Q: The target is a DUF5611 domain-containing protein from Cuniculiplasma, possibly just one domain of it, and the binder is a nanobody.

Target sequence: MREYPVKKGYKTDVSTVMEKVGKFAKDAKANGEIITFTLPGLKKVDVECGKKNLFISTETDETYKEPMNSIKIFNNLLLELTGFDSKERKKRFSKL

Starting nanobody: EVQLVESGGGLVQAGGSLRLSCVASGIWSLDLGLAWYRQPPGNERDWVATIMEDLIYYADSVKGRFTVSRDNAKNTLYLQMNSLEPEDTATYYCWDIHEEIWGQGTLVTVSS

Computed backbone of the complex, before any changes:
């Protein structure tokens, strides 16, 4: 699972995250602190709701023909969940 | 500022292998959305492969022959090209999805 920091003022409780995921996926199901769903090009997405951060794993659908669309949707999901766009995530995760 | 530099192109016989490199400067995380594209002579750029975070996709024409990988310590994306065919002849470009920036390209020529 990959750790995703969230912006100040963003909540990471299951109820809040589930509502946001519902904007992107109608098949979302919660089991404890983990929300599982699919997206175009991703046959499994698990979001674990931590205390301050989210933990996300994905399983790629290798048969999907529009990988740039999958990337766009996943980035929009992350923006909704974390408040950071992809450029900001790069900036915050840049370490040497 | 993001800069992308491709290298590793050259002349290779059909059935051979090459490894291309894309070095990204000014960006430190390998969770970059990077893609490989190629432009055959006289044709438009075609998508080859994409890597973003844990998401990896390949075009059908290269699946099973090409592999993307990355080296976090070197801030480098690789394209391992095996079982090369003359139809793989192209200029190969690295592309940053987030910055929408192209590298300058590296030429791969596959002779029959």
């Amino acid at each position: 699972m990959r750790e995703y920091p969230v912006k100040k003022g963003y909540k990471t409780d299951v109820s809040t995250v589930m509502e946001k995921v519902g904007k992107f996926a109608k098949d979302a199901k919660a089991n404890g602190e983990i929300i599982t769903f699919t997206l175009p090009g991703l046959k499994k997405v698990d979001v674990e709701c931590g205390k301050k951060n989210l933990f996300i794993s994905t399983e790629t659908d290798e048969t999907y023909k529009e990988p740039m669309n999958s990337i766009k949707i996943f980035n929009n999901l992350l923006l909704e969940l974390t408040g950071f766009d992809s450029k900001e995530r790069k900036k915050r995760f840049s370490k040497l | 500022e993001v800069q992308l530099v491709e290298s590793g192109g050259g002349l290779v016989q059909a059935g051979g292998s090459l490894r291309l490199s894309c070095v990204a400067s000014g960006i430190w995380s390998l969770d970059l959305g990077l893609a490989w594209y190629r432009q055959p002579p006289g044709n438009e750029r075609d998508w080859v492969a994409t890597i973003m975070e844990d998401l990896i996709y390949y075009a059908d024409s290269v699946k099973g022959r090409f592999t993307v990988s990355r080296d976090n310590a070197k801030n480098t994306l690789y394209l391992q090209m095996n079982s090369l065919e003359p139809e793989d002849t192209a200029t190969y470009y690295c592309w940053d999805i987030h910055e929408e920036i192209w590298g300058q390209g590296t030429l791969v020529t596959v002779s029959s």

How does the starting design sit?

A: It has no reliable pose, so its contacts are unknown. All structures and outcomes here come from computer prediction, not laboratory measurement. Each trial mutates the parent, the best nanobody so far, and residues are numbered sequentially along each chain.

Q: Would Ser29Leu in CDR1 with His98Gly in CDR3 give me a better predicted binder?

A: No, a worse one is predicted. The pair adds a greasy side chain to one loop and flexibility to another, but the pose stays uncertain, so contacts offer no explanation.

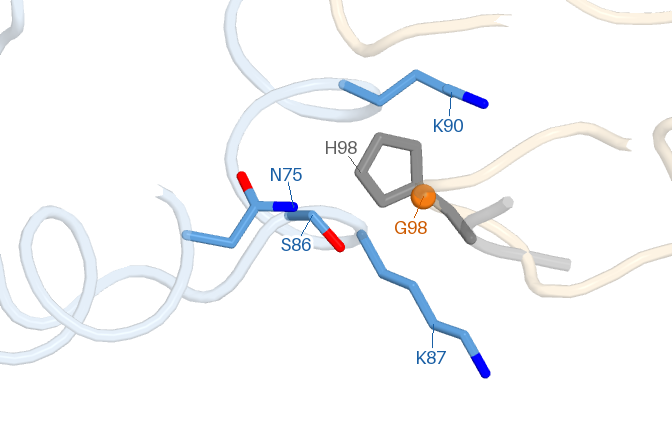
His98Gly is shown near target Asn75, Ser86, Lys87 and Lys90, with the old side chain gray, the new residue orange and the target's residues blue. These views use one predicted model apiece and draw its polar contacts as dashes; the text follows the consensus of the predictions, so the two can differ.

Q: How do Met52Asn in CDR2 and Asp96Trp in CDR3 affect recognition of the target?

A: Predicted recognition suffers. A flexible hydrophobic residue turns polar and a small acid becomes a bulky aromatic. With no settled pose, either could be responsible.

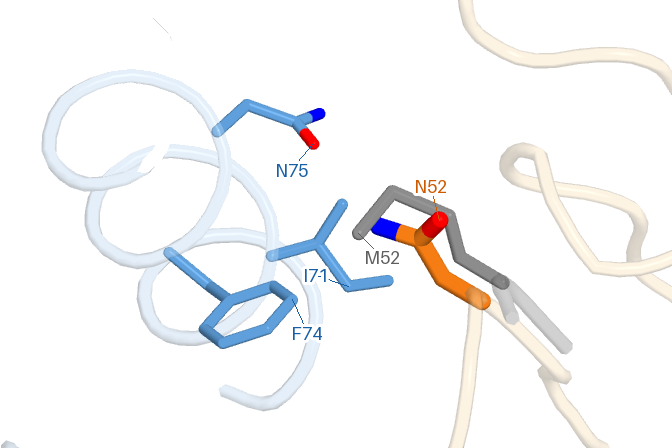
Met52Asn is shown with target Ile71, Phe74 and Asn75.

Q: How does binding shift, if at all, with Ser29Ala in CDR1 and Leu55Ile in CDR2?

A: Computed binding stays about level, and the pose remains unresolved. Both mutations are conservative, keeping one residue small and the other hydrophobic. The parent stays.

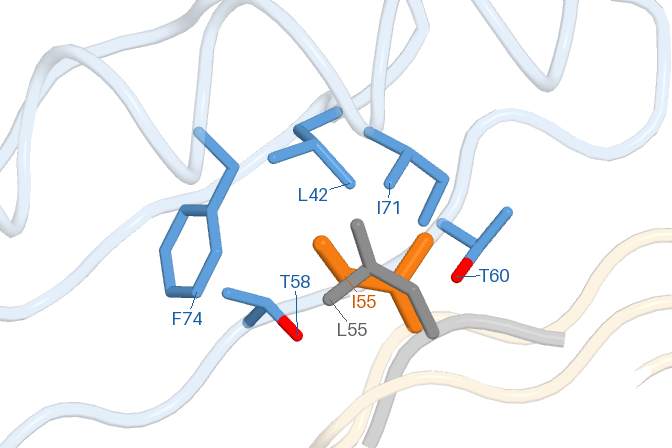
Leu55Ile is shown with target Leu42, Thr58, Thr60, Ile71 and Phe74.

Q: Would I regret ordering Leu32Glu in CDR1 with Tyr57Ile in CDR2?

A: Probably; predicted binding gets worse. A charge replaces a hydrophobic side chain and an aromatic ring is lost, but no dependable structure shows which matters.

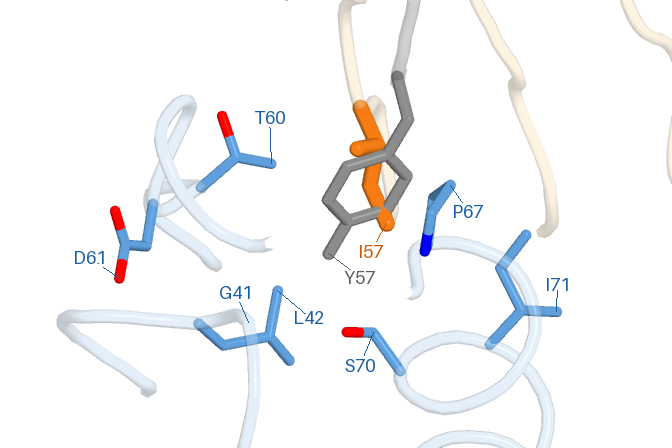
Tyr57Ile is shown with target residues including Thr60, Pro67 and Ser70.

Q: Give me a call on Met52Val in CDR2 with Glu99Thr in CDR3: keep, cut or indifferent?

A: Cut; modelled binding worsens. Both new side chains are shorter and branch near the backbone, and a negative charge goes. The nanobody still has no clear placement.

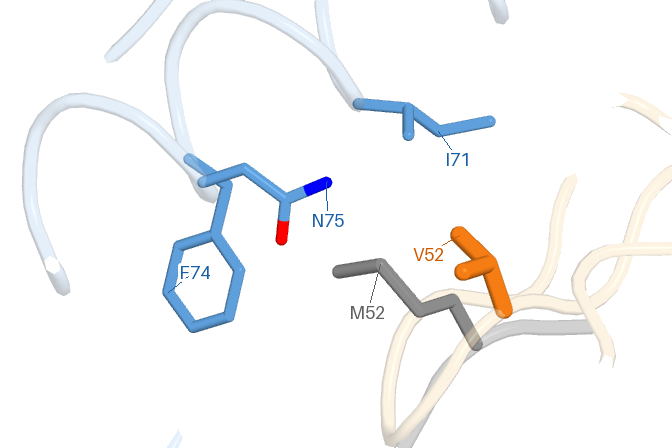
Met52Val is shown with target Ile71, Phe74 and Asn75.

Q: Can I order Asp31Glu in CDR1 with Glu99Asn in CDR3 without worrying about losing binding?

A: No, binding is expected to drop. One acid lengthens and another gives way to a neutral amide, with no trustworthy contacts to explain the loss.

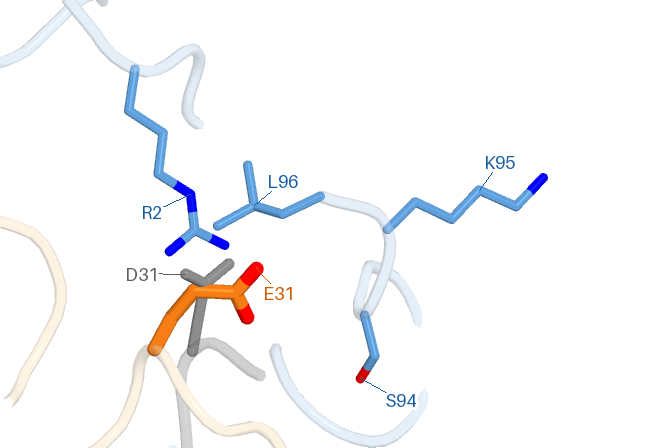
Asp31Glu is shown with target Arg2, Ser94, Lys95 and Leu96.

Q: Would Leu55Gly in CDR2 with Asp96Gly in CDR3 make a better binder?

A: No, the prediction is worse, again without a firm pose. Glycine removes side chains and loosens the backbone, and either effect might cost something.

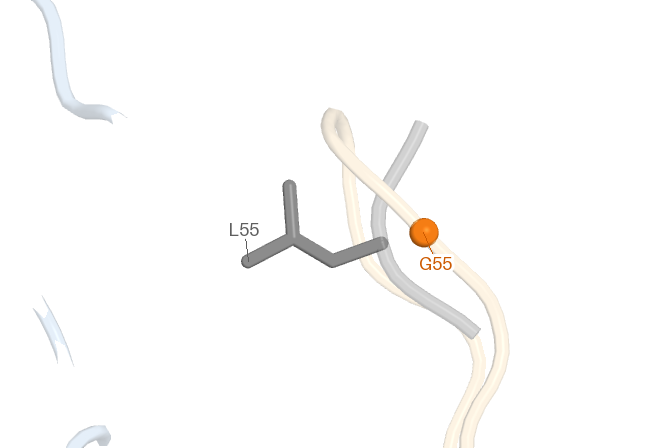
Leu55Gly is shown with the old binder laid onto the new pose, and no target residue near enough to draw.

Q: What happens to recognition with Leu32Glu in CDR1 and Glu99Asp in CDR3?

A: It suffers in the prediction, and the pose is still undefined. Both pairs containing Leu32Glu lose ground, which casts suspicion on it without isolating it.

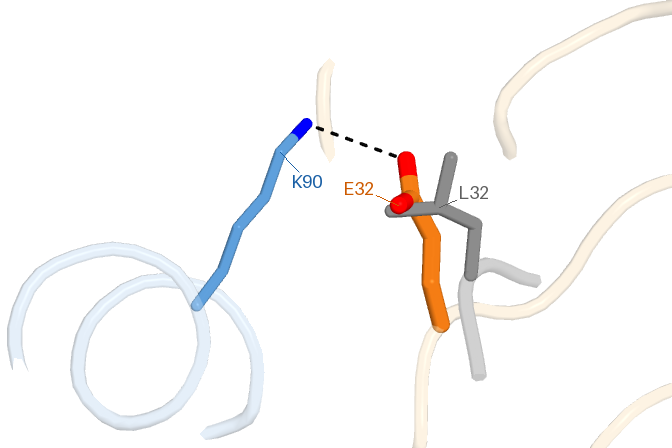
Leu32Glu is shown with target Lys90.

Q: Which way, if any, does binding move with Asp54Asn and Tyr57Trp, both in CDR2?

A: Predicted binding shifts downward. The loop loses a charge and gains a larger ring system, but its placement is too uncertain to suggest a cause.

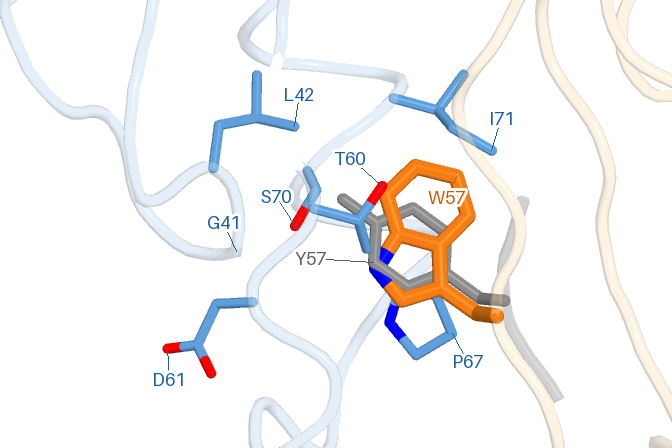
Tyr57Trp is shown with target residues including Leu42, Thr60, Pro67 and Ile71.

Q: Is Ile56Pro in CDR2 with Asp96Tyr in CDR3 something I'd regret?

A: Probably; computed binding falls and no convincing pose emerges. Proline restricts the backbone and removes its amide hydrogen, which might disturb CDR2. However, every pair replacing Asp96 also fares worse.

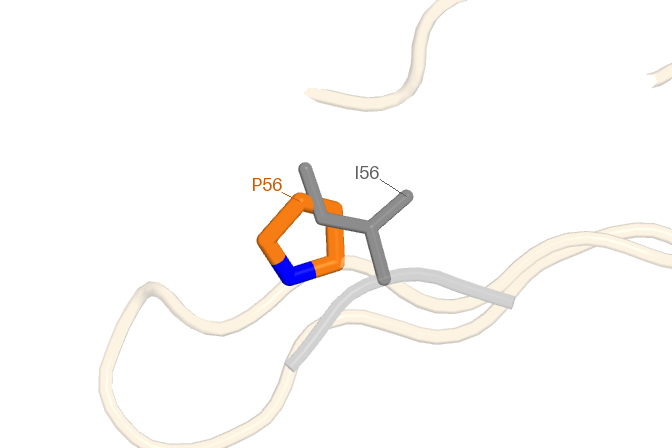
Ile56Pro is shown with no target residue close enough to draw.

Q: Keep, cut or indifferent on Ile56Ala in CDR2 with Ile97Phe in CDR3?

A: Cut; predicted binding weakens. One hydrophobic side chain shrinks and another grows, and the unresolved pose leaves the reason open.

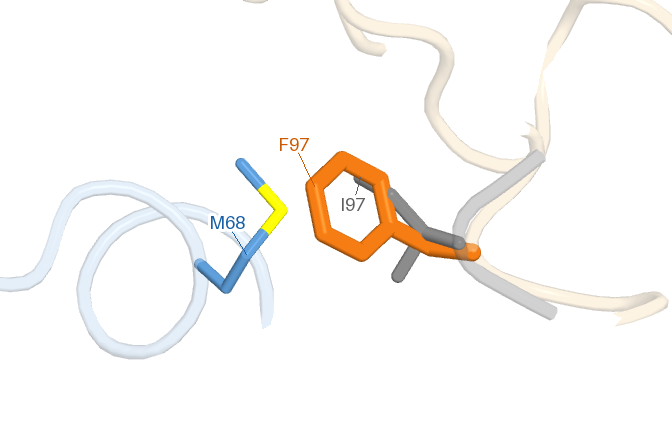
Ile97Phe is shown near target Met68, with the old binder laid onto the new pose.

Q: Can I order Leu32Ile in CDR1 with Tyr57Gly in CDR2 and keep my binding?

A: No, modelled binding drops. Losing the whole ring is the more drastic change, though without reliable contacts blaming it is a guess. The starting design is still the parent.

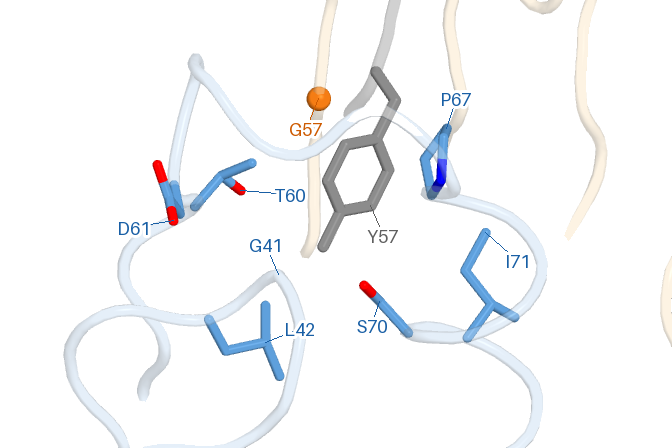
Tyr57Gly is shown with target residues including Gly41, Thr60, Pro67 and Ser70.

Q: Would ordering Met52Tyr with Tyr57Phe, both in CDR2, give me a better binder?

A: Yes, a better one is predicted, and it becomes the parent. A defined pose appears. The binder's Tyr52 lies against target Ile71 and Asn75 and hydrogen bonds to Asn75, while its Phe57 rests on target Thr60, Pro67 and Ser70.

Tyrosine offers both a flat packing surface and a polar tip, a combination that the asparagine and valine tried at 52 lack. Phenylalanine keeps the ring at 57 and may fit more easily without a hydroxyl. The mutations arrive together, so they share the credit.

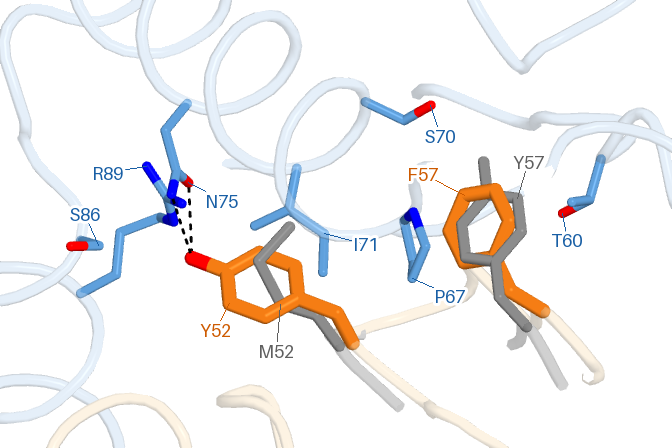
Tyr57Phe and Met52Tyr are shown with target residues including Thr60, Pro67, Ser70, Ile71 and Asn75.

Q: The binder's Ser29 in CDR1 touches target Lys90 and Ser94, and its Phe57 in CDR2 meets target Thr60, Pro67 and Ser70. How do Ser29Arg and Phe57Leu affect recognition?

A: Predicted recognition suffers badly, and the pose is no longer reliable. Arginine may crowd or repel the target's Lys90, and leucine may not replace a flat ring against the target's Pro67. Either could account for the loss.

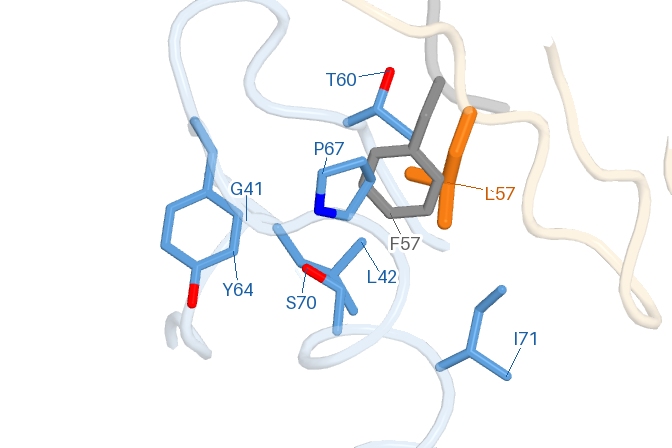
Phe57Leu is shown with target residues including Thr60, Tyr64, Pro67 and Ser70.

Q: The binder's Leu32 in CDR1 leans on target Lys90, and its Leu55 in CDR2 nestles among target Leu42, Thr58, Ile71 and Phe74. How does binding shift with Leu32Phe and Leu55Val?

A: Computed binding shifts sharply downward, and the defined pose disappears. Valine may be too short for that largely hydrophobic patch. This would fit the earlier loss with glycine and the level result with isoleucine, although those come from a parent with no clear pose. The bulkier Phe32 could also be responsible.

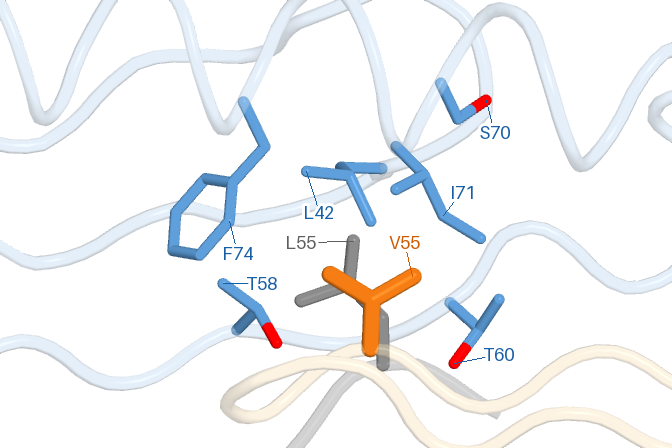
Leu55Val is shown with target residues including Leu42, Thr58, Ile71 and Phe74.

Q: The binder's Asp54 in CDR2 forms a salt bridge with target Arg2, and its His98 in CDR3 touches target Lys90. Would I regret Asp54Ile with His98Asp?

A: No, predicted binding improves, and this becomes the parent. The binder's Ile54 packs against target Arg2, Ile56, Ser57, Thr58 and Phe74, and its backbone hydrogen bonds to Thr58. Its Asp98 has no consistent partner.

Hydrophobic packing plausibly outweighs the lost salt bridge, whereas the earlier asparagine removes the charge without offering such a surface. Asp98 might still help through attraction to nearby target lysines, so the gain belongs to the pair.

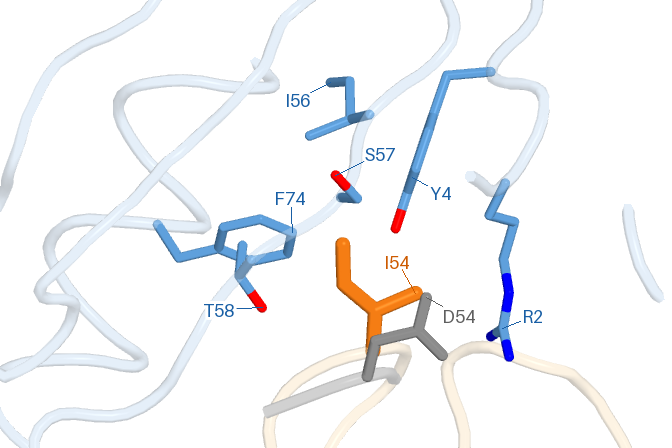
Asp54Ile is shown with target Arg2, Tyr4, Ile56, Ser57, Thr58 and Phe74.

Q: The binder's Gly33 in CDR1 has no regular contact. Its Glu53 in CDR2 hydrogen bonds to target Tyr4, touches Phe74 and forms a salt bridge with Arg89. What's your call on Gly33Asp with Glu53Asp?

A: Keep; modelled binding improves, making this the parent. The binder's Asp33 lies against target Lys90 and forms a salt bridge with it. The shorter Asp53 trades target Arg89 for Arg2, keeps the Tyr4 hydrogen bond, and packs against Tyr4 and Phe74.

Elsewhere, the binder's Leu30 gains contact with target Ser94, its Ile54 loses the backbone bond to target Thr58, and its Glu99 loses a salt bridge to target Lys90. The likely benefit is better placement of acids against the target's positive charges, though neither mutation is tested alone.

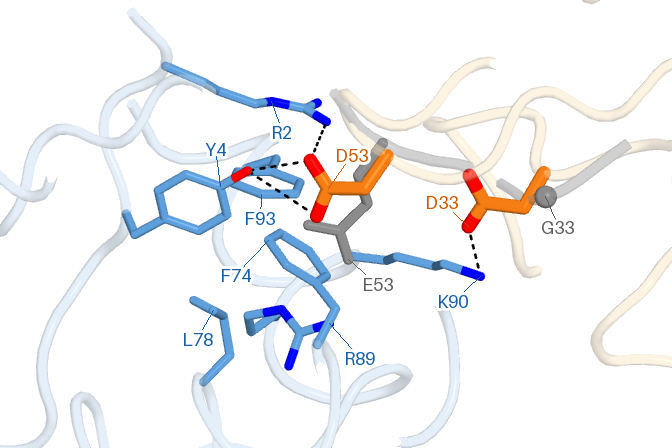
Glu53Asp and Gly33Asp are shown with target residues including Arg2, Tyr4, Phe74, Arg89 and Lys90.

Q: The binder's Asp31 in CDR1 forms a salt bridge with target Arg2 and touches Phe93, while its Glu100 in CDR3 has no lasting contact. Can I order Asp31Gly with Glu100Asp without losing binding?

A: Yes, predicted binding holds about steady, and the parent stays. The binder's Gly31 only grazes target Lys90, and Asp100 finds no stable partner. The lost salt bridge may be dispensable because the binder's Asp53 also pairs with target Arg2 in the parent.

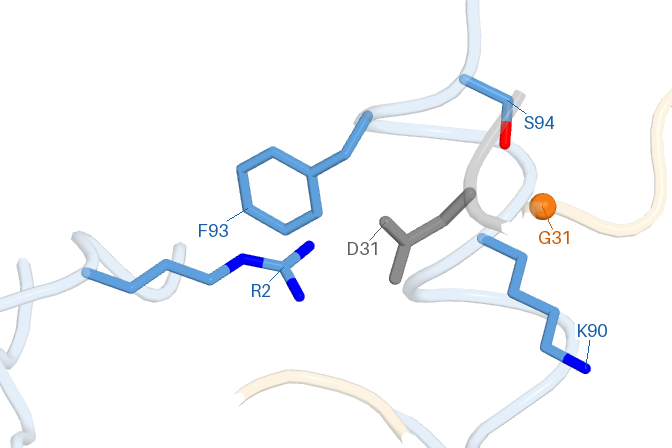
Asp31Gly is shown with target Arg2, Lys90, Phe93 and Ser94.

Q: Which design comes out best overall?

A: The one carrying Gly33Asp, Met52Tyr, Glu53Asp, Asp54Ile, Tyr57Phe and His98Asp. It is predicted to bind far better than the start, with moderate confidence in its interface.

Final nanobody: EVQLVESGGGLVQAGGSLRLSCVASGIWSLDLDLAWYRQPPGNERDWVATIYDILIFYADSVKGRFTVSRDNAKNTLYLQMNSLEPEDTATYYCWDIDEEIWGQGTLVTVSS

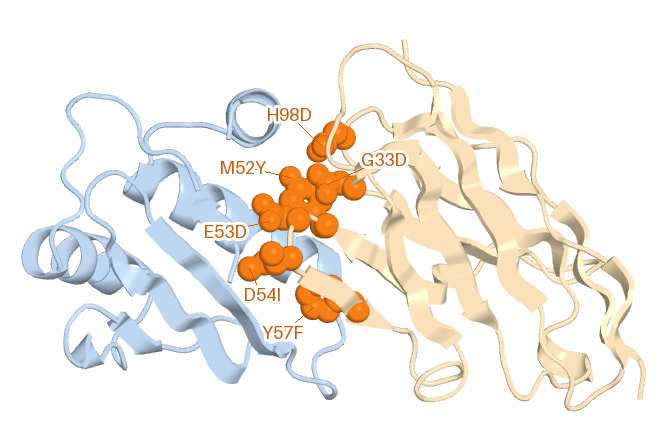
The whole final complex is shown with the target pale blue, the binder pale orange and the side chains that differ from the start as orange spheres.

Q: What does this target want from a binder?

A: The predictions favor a largely hydrophobic CDR2 spanning the target's strands and the helix bearing Ile71 and Phe74. On the binder, that means tyrosine at 52 for packing and hydrogen bonding, isoleucine at 54, a leucine-sized side chain at 55 and phenylalanine at 57. The backbone of the binder's Ile56 hydrogen bonds to target Thr60, while its Ile97 meets target Met68 and its framework Trp47 meets target Pro67.

Around this core they favor acids facing the target's basic residues. The binder's Asp53 pairs with target Arg2, and both Asp33 and, in this final design, Asp98 pair with target Lys90. The binder's Asp31 appears optional.

They argue against shrinking binder position 55, removing the ring at 57, placing arginine at 29, or replacing Leu32 or Asp96. Those cautions are tentative, since each rests on paired mutations, many in designs without a reliable pose.